Student: The target is a DUF1659 domain-containing protein from Companilactobacillus: MNWKKTSIIVTMGNDKYPKKVKATTYNNIVQDPTEEQIKAFVDGLLLLSDGDVYYSTQVIKHDLVNVAE

The starting minibinder is: MSIFEEAKAAIKALLKTFETFLKGPSTMIILAEKLTKKFGKTDSLKKIMIKFEKIIKGPDEEGDRKKIKKALKKLLKKVEKEEKKAKKKQ

In silico complex, binder last:
């Protein structure tokens, strides 16, 4: 099994969003992000936001499975 | 906390996450654009944010990751200079 890429989906809350939540996908993350790395990234996002509240992060890993020959 | 202190804190947070969390330039560029949108509304920072945005969107011959980090370090210094100018005006 060969790691291909890692992405995260960060969900923020804010009254200005249509359903009060906004999910954003961030690509090209390190292979195995730690909770501390995710928190540091989210803290940066909050500094760039206008009153967002952090809800959750989903980590998505894409692995290549070589079933060849 | 002043707008200069907010901008410096945000730039420092981006530099840290670029070193430890992000592998490639796509998310780095997204975050850099968010930075310029937030702080480009402030008159004293508008020109330096416009210059920074041009650098991160320009052609990259060496590597977008290194270019963006270098531009962020320069932007931090420019924010510090603008802060000093603002303190001299009373």
């Amino acid at each position: 099994m060969n790691w291909k890429k890692t992405s995260i989906i960060v969900t923020m809350g804010n009254d200005k969003y249509p359903k009060k939540v906004k999910a954003t996908t961030y690509n090209n993350i390190v292979q195995d992000p730690t909770e501390e790395q995710i928190k540091a990234f989210v803290d940066g996002l909050l500094l760039l936001s206008d009153g967002d509240v952090y809800y959750s992060t989903q980590v998505i890993k894409h692995d290549l499975v070589n079933v060849a020959e | 906390m002043s707008i200069f202190e907010e901008a410096k804190a945000a730039i420092k947070a981006l530099l840290k996450t670029f070193e430890t969390f992000l592998k490639g330039p796509s998310t780095m560029i997204i975050l850099a654009e968010k930075l310029t949108k937030k702080f480009g509304k402030t008159d004293s920072l508008k020109k330096i944010m416009i210059k920074f945005e041009k650098i991160i969107k320009g052609p990259d011959e060496e590597g977008d990751r290194k270019k963006i980090k270098k531009a962020l370090k320069k932007l931090l210094k420019k924010v510090e200079k603008e802060e000093k100018k603002a303190k001299k005006k009373q």

Tutor: All structures and outcomes here come from computational prediction, with no assay behind them.

Student: What does isoleucine in place of the binder's Leu22 do?

Tutor: It is predicted to boost binding, so this design becomes the reference for building and judging the next step. In this loop, leucine only grazes the target's Asn28, Ile29, Val30 and Phe41, whereas isoleucine packs against Phe41. Its branch near the backbone may settle the loop, since binder Gly24 gains a backbone hydrogen bond with target Asn28. Binder Ile30 and Lys34 also gain packing, while Leu14 and Ser26 lose contacts.

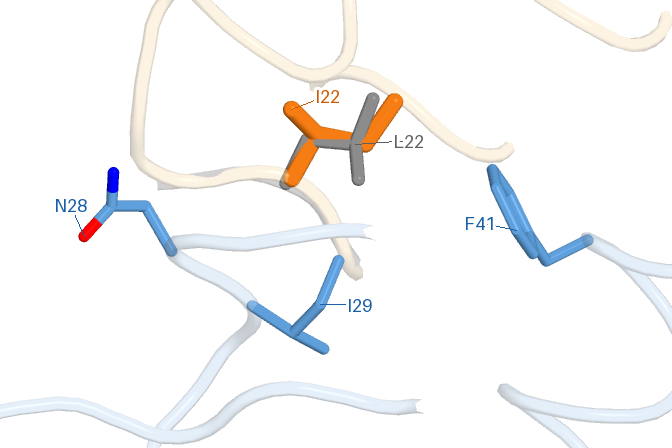
Isoleucine (orange) in place of binder Leu22 (gray), with target Asn28, Ile29 and Phe41 (blue). The close-ups each come from a single predicted structure, whose polar contacts are dashed; the text goes by what most predictions agree on, which may be fewer bonds.

Student: And glycine in place of Ala10, in the binder's first helix?

Tutor: Predicted binding holds steady, and the reference stays. Either residue only brushes the target's Leu47 and Leu48, so alanine's methyl group seems to contribute little.

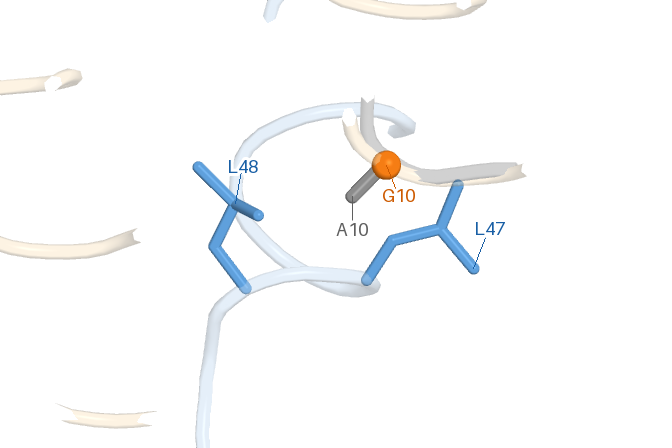
Glycine in place of binder Ala10, with target Leu47 and Leu48.

Student: What about leucine in place of the binder's Phe21?

Tutor: That is predicted to diminish binding. From the end of the first helix, phenylalanine nestles among the target's Ile8, Ile29, Pro33, Gln37, Ile38 and Phe41. Leucine keeps the backbone hydrogen bond with target Val30 but no longer reaches Ile8 or Ile38. Binder Thr27 also loses its packing against target Phe41, and binder Lys34 against target Leu45, so the cost may extend beyond an underfilled hydrophobic pocket.

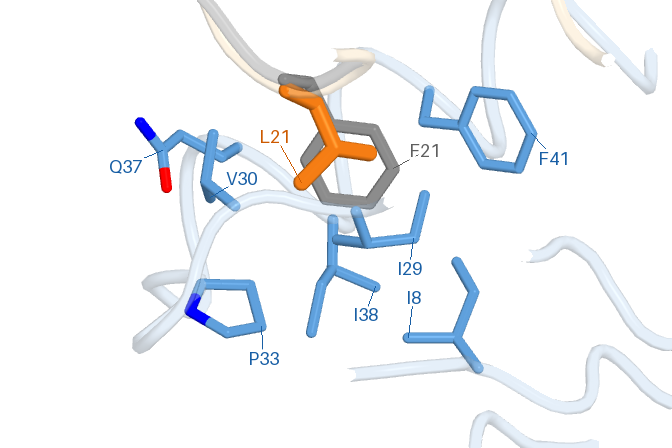
Leucine in place of binder Phe21, with target residues including Ile8, Ile38 and Phe41.

Student: Suppose leucine in place of Phe21 comes with proline in place of Ser26, in the binder's second helix.

Tutor: The pair is also predicted to diminish binding. Leucine again misses the target's Ile8 and Ile38, and the binder's Lys23, Thr27 and Ile30 lose some packing. Proline, like serine, hardly meets the target, and its own effect is unclear.

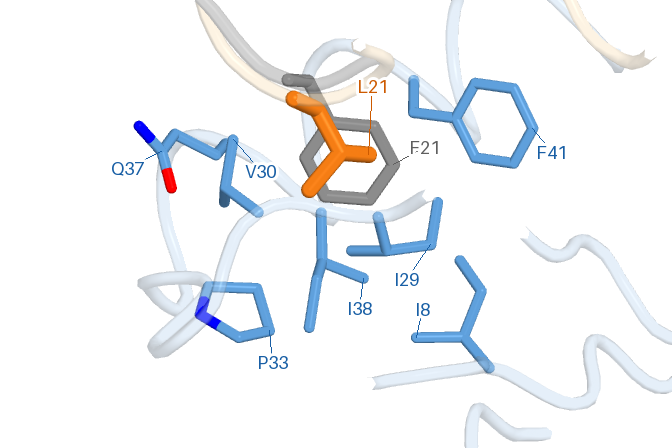
Leucine in place of binder Phe21, with target residues including Ile8, Ile29 and Ile38.

Student: How do asparagine in place of Thr27 and tyrosine in place of Leu35 fare in that same helix?

Tutor: Together they are predicted to diminish binding sharply. The new asparagine keeps threonine's contact with target Tyr26 and its hydrogen bond to the target's Asn27 backbone, but loses target Phe41, perhaps for lack of a methyl group. Tyrosine lies against target Leu48 as leucine does, while binder Ile30 and Lys34 lose packing. Neither substitution can be blamed alone.

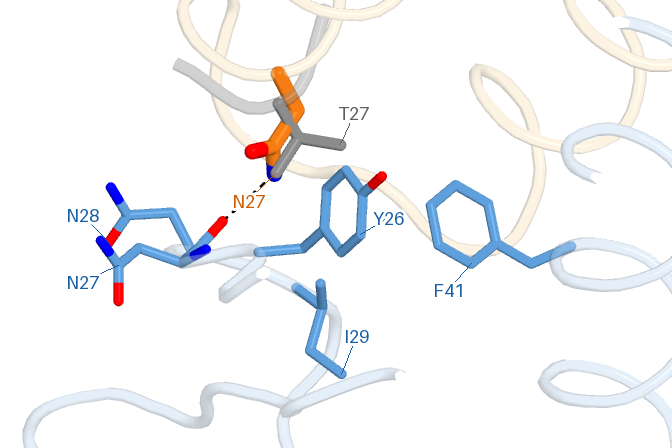
Asparagine in place of binder Thr27, with target residues including Tyr26, Asn27 and Phe41.

Student: What if the binder has leucine in place of Phe21 and isoleucine in place of Leu31?

Tutor: The prediction is diminished binding. Position 31, in the second helix, touches target Phe41 either way, while Leu21 gives up target Ile8 and Ile38. New contacts from binder Ala10, Thr17 and Ser26 apparently do not compensate.

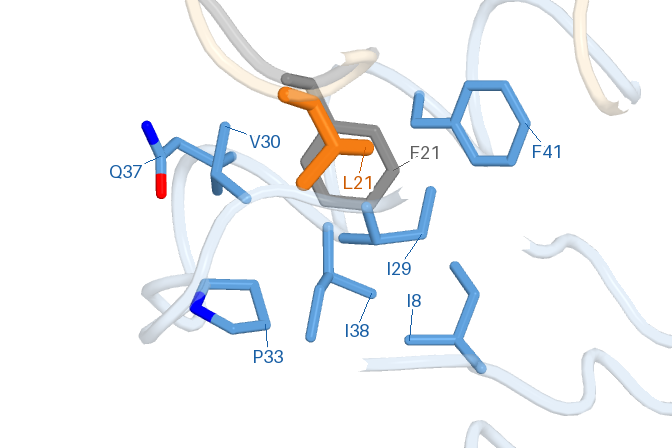
Leucine in place of binder Phe21, with target residues including Pro33, Ile38 and Phe41.

Student: And asparagine in place of Gly24, in the binder's loop?

Tutor: This step is predicted to diminish binding. The backbone hydrogen bonds from binder positions 23 and 24 to target Asn28 disappear, along with Lys23's packing against target Trp3 and Ile29. Glycine's flexibility probably allows the turn that lines up the two backbones.

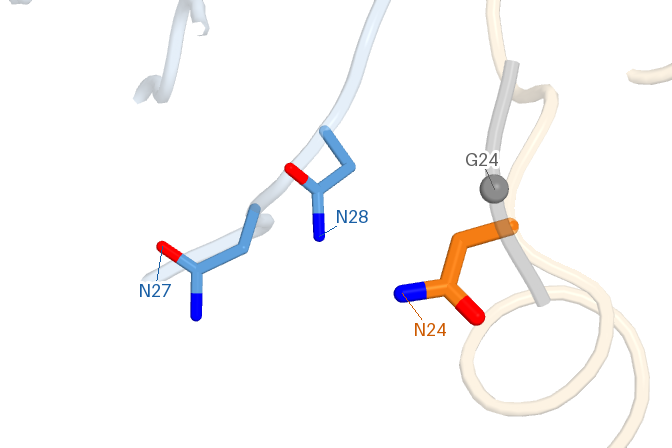
Asparagine in place of binder Gly24, with target Asn27 and Asn28.

Student: What comes of phenylalanine in place of Leu14, in the binder's first helix?

Tutor: Binding is predicted to diminish. Leucine only skims target Leu48, whereas the ring presses against target Gly44 and Leu48, and binder Ala10 and Phe39 also reach Leu48. These added contacts do not explain the decline.

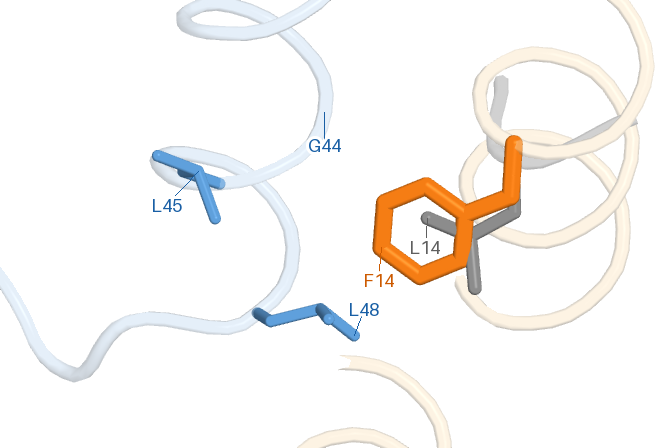
Phenylalanine in place of binder Leu14, with target Gly44, Leu45 and Leu48.

Student: How about phenylalanine in place of the binder's Thr27, with alanine in place of its Lys34?

Tutor: They are predicted to diminish binding greatly. In the reference, Thr27 fits against target Tyr26 and Phe41, and Lys34 against target Leu45 and Leu48. The variant cannot be placed reliably on the target, so its contacts are unknown. The ring may be too bulky, or alanine too short, or both.

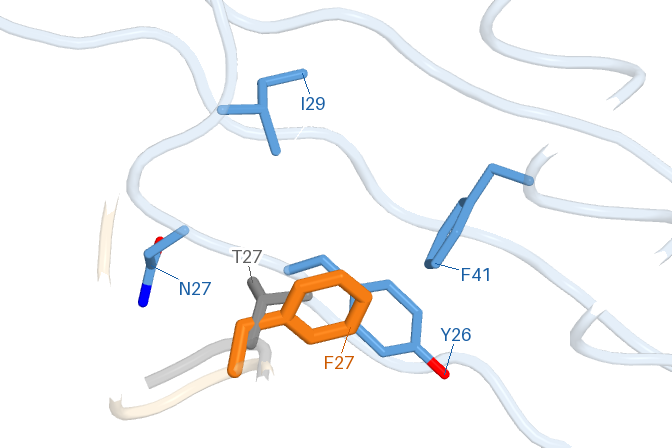
Phenylalanine in place of binder Thr27, with target Tyr26, Asn27, Ile29 and Phe41.

Student: What follows from glutamine in place of Ala9 and leucine in place of Ile22 in the binder?

Tutor: This combination is predicted to diminish binding. Glutamine, in the first helix, scarcely reaches target Leu47, just like alanine. Restoring leucine loosens the contact with target Phe41 and removes binder Gly24's hydrogen bond to target Asn28. Given the first step, leucine is the likelier cause.

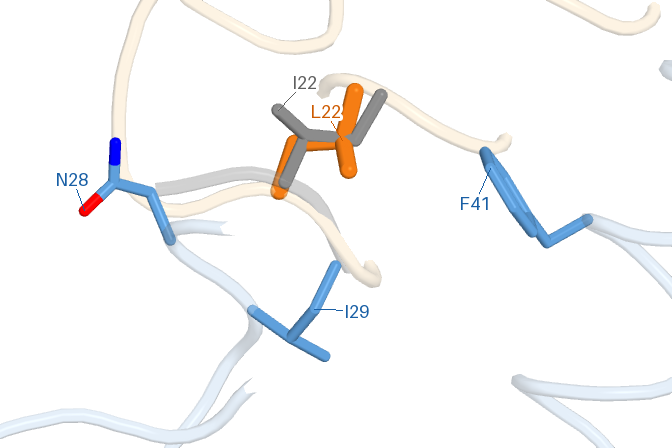
Leucine in place of binder Ile22, with target Asn28, Ile29 and Phe41.

Student: And lysine in place of the binder's Ala9, alongside leucine in place of Phe21?

Tutor: Again, binding is predicted to diminish. Lysine gains packing against target Leu47, but leucine loses target Ile8 and Ile38, and binder Thr27, Ile30 and Lys34 shed contacts. The result resembles that of Leu21 alone.

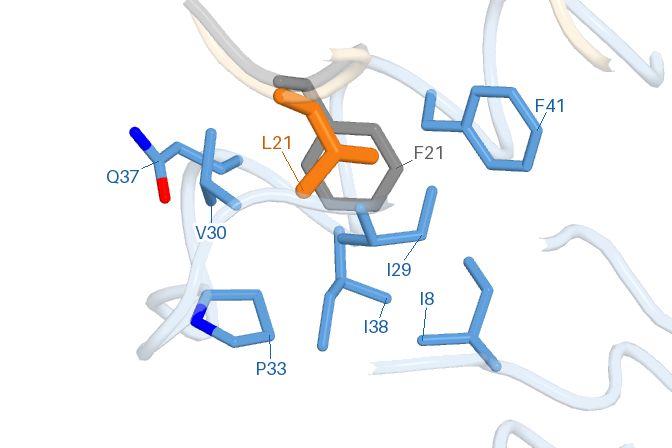
Leucine in place of binder Phe21, with target residues including Ile8, Val30 and Ile38.

Student: What about leucine in place of Ala9 with valine in place of Ile56, in the binder's third helix?

Tutor: These substitutions are predicted to boost binding, and both join Ile22 in the new reference. Leu9 still only grazes target Leu47, position 56 has no lasting target contact before or after, and binder Lys23 loses its packing against target Trp3. The contacts offer no explanation, and neither substitution can take sole credit.

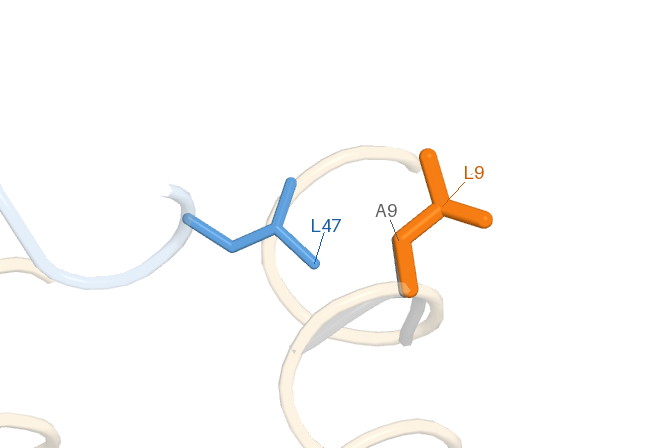
Leucine in place of binder Ala9, with target Leu47.

Student: On this reference, what does leucine in place of the binder's Phe21 do?

Tutor: Here predicted binding is essentially unchanged, and Phe21 stays. Leucine loses packing against target Ile8, Gln37 and Ile38, but binder Lys16, Ser26 and Leu31 gain contacts with target Ala40, Asn28 and Leu48, respectively. Binder Thr27 also holds on to target Phe41. The cost of the smaller side chain seems to depend on the rest of the binder.

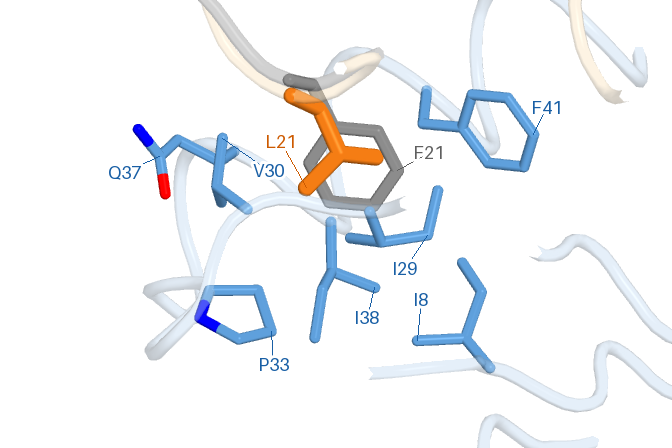
Leucine in place of binder Phe21, with target residues including Ile8, Gln37 and Ile38.

Student: Suppose the binder's first helix takes serine in place of Thr17 and asparagine in place of Thr20.

Tutor: Little change in binding is predicted, so neither is kept. Serine, lacking threonine's methyl group, loses the packing against target Phe41, and binder Lys34 loses target Leu45. The backbone hydrogen bond from position 20 to target Gln37 survives.

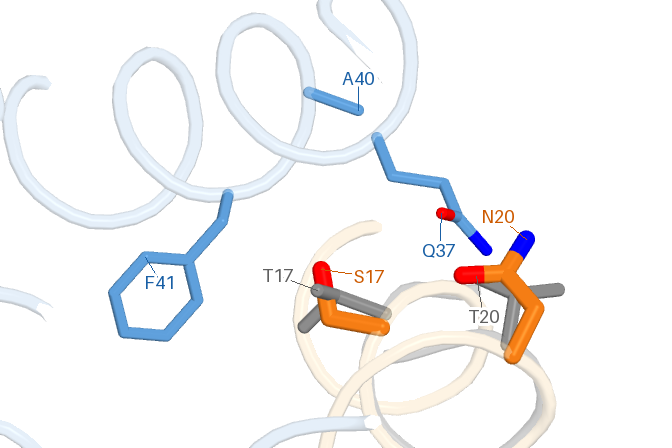
Serine in place of binder Thr17 and asparagine in place of Thr20, with target Gln37, Ala40 and Phe41.

Student: And tyrosine in place of the binder's Thr20, with valine in place of its Ile30?

Tutor: That step is predicted to diminish binding. Tyrosine retains the backbone bond to target Gln37, but the shorter valine, in the second helix, hardly reaches target Tyr26. Binder Lys34 loses target Leu45, though binder Lys23 and Ser26 gain contacts. Lost packing against Tyr26 is a plausible cause, but the new tyrosine may contribute.

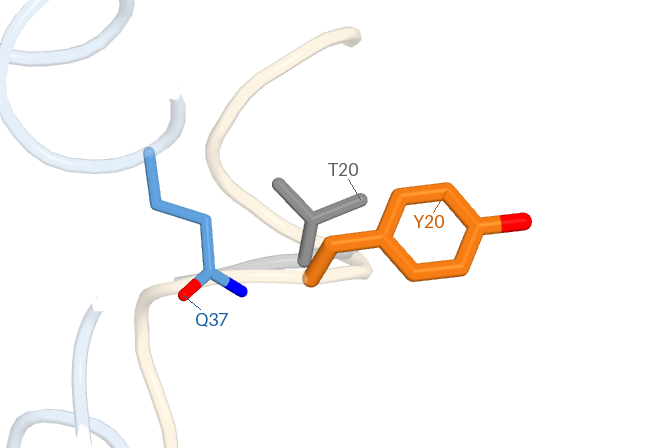
Tyrosine in place of binder Thr20, with target Gln37.

Student: What happens with lysine in place of the binder's Glu62?

Tutor: Predicted binding stays level, and the reference stands. Neither residue makes steady contact with the target from this loop, which probably explains why reversing the charge matters little.

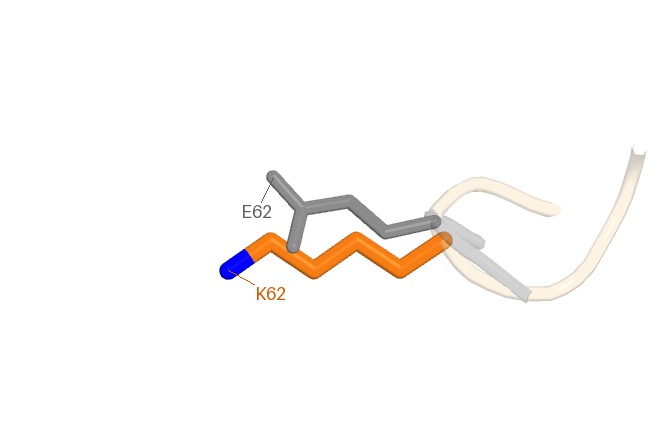
Lysine in place of binder Glu62, with no target residue near enough to show.

Student: And methionine in place of the binder's Leu35?

Tutor: It is predicted to leave binding about the same, and is not adopted. Both hydrophobic side chains rest against target Leu48, apparently doing the same job.

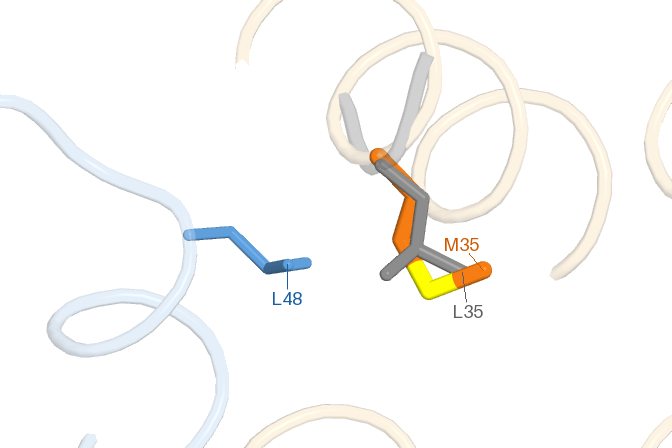
Methionine in place of binder Leu35, with target Leu48.

Student: How does leucine in place of the binder's Lys34 fare?

Tutor: No real shift in binding is predicted, so lysine remains. Leucine removes a positive charge near target Lys22 and still meets target Leu48, but loses Leu45. Reduced repulsion and lost packing may cancel out.

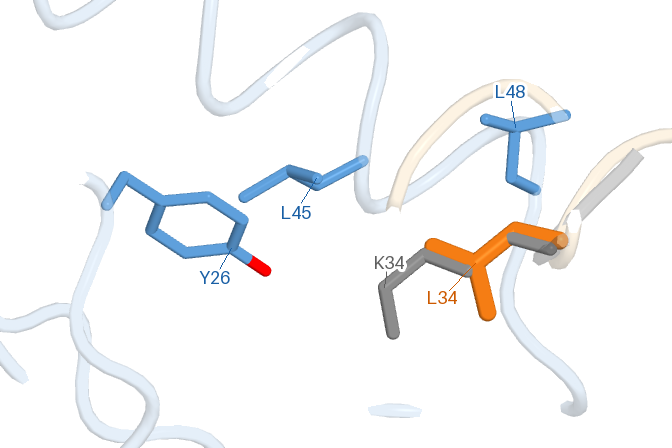
Leucine in place of binder Lys34, with target Tyr26, Leu45 and Leu48.

Student: What about methionine in place of the binder's Leu9?

Tutor: Predicted binding is much the same, and leucine stays. Methionine packs against target Leu47, which leucine only brushes, but the closer contact brings no evident benefit.

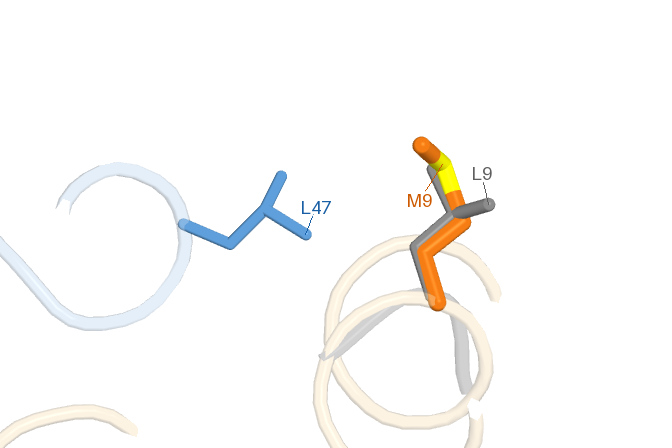
Methionine in place of binder Leu9, with target Leu47.

Student: Which design is best overall?

Tutor: The one with leucine in place of Ala9, isoleucine in place of Leu22 and valine in place of Ile56. Together these are predicted to boost binding greatly over the start, with a confidently modelled interface. Its sequence is: MSIFEEAKLAIKALLKTFETFIKGPSTMIILAEKLTKKFGKTDSLKKIMIKFEKIVKGPDEEGDRKKIKKALKKLLKKVEKEEKKAKKKQ

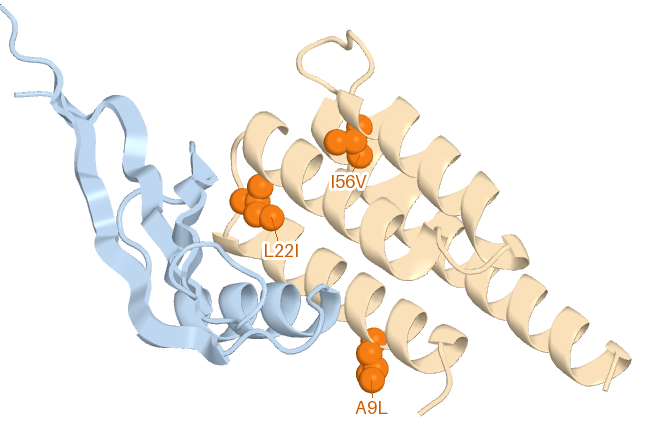
The final complex, with the target pale blue, the binder pale orange and the substituted side chains as orange spheres.

Student: So what does this target want from a binder?

Tutor: The predictions favor hydrophobic packing around the target's Phe41, Tyr26 and Leu48, plus backbone pairing with its Asn28 and Val30. On the binder, that means phenylalanine at 21 to fill the pocket, isoleucine at 22, and glycine at 24 beside Lys23 for the pairing. In the second helix, the favored design has compact Thr27, which both packs and hydrogen bonds, and aliphatic side chains at 30, 31 and 35, with methionine also tolerated at 35. Its Lys38 bonds to the backbone of target Leu47 and Ser49, though no step varies it. Binder Leu9 and Val56 are favored as a pair.

The predictions argue against asparagine at binder position 24, phenylalanine at 14 and, in most settings, leucine at 21. Replacing Thr27 looks risky, since both of the largest declines involve it, although each includes another substitution. Extra contacts alone are no guarantee of better predicted binding.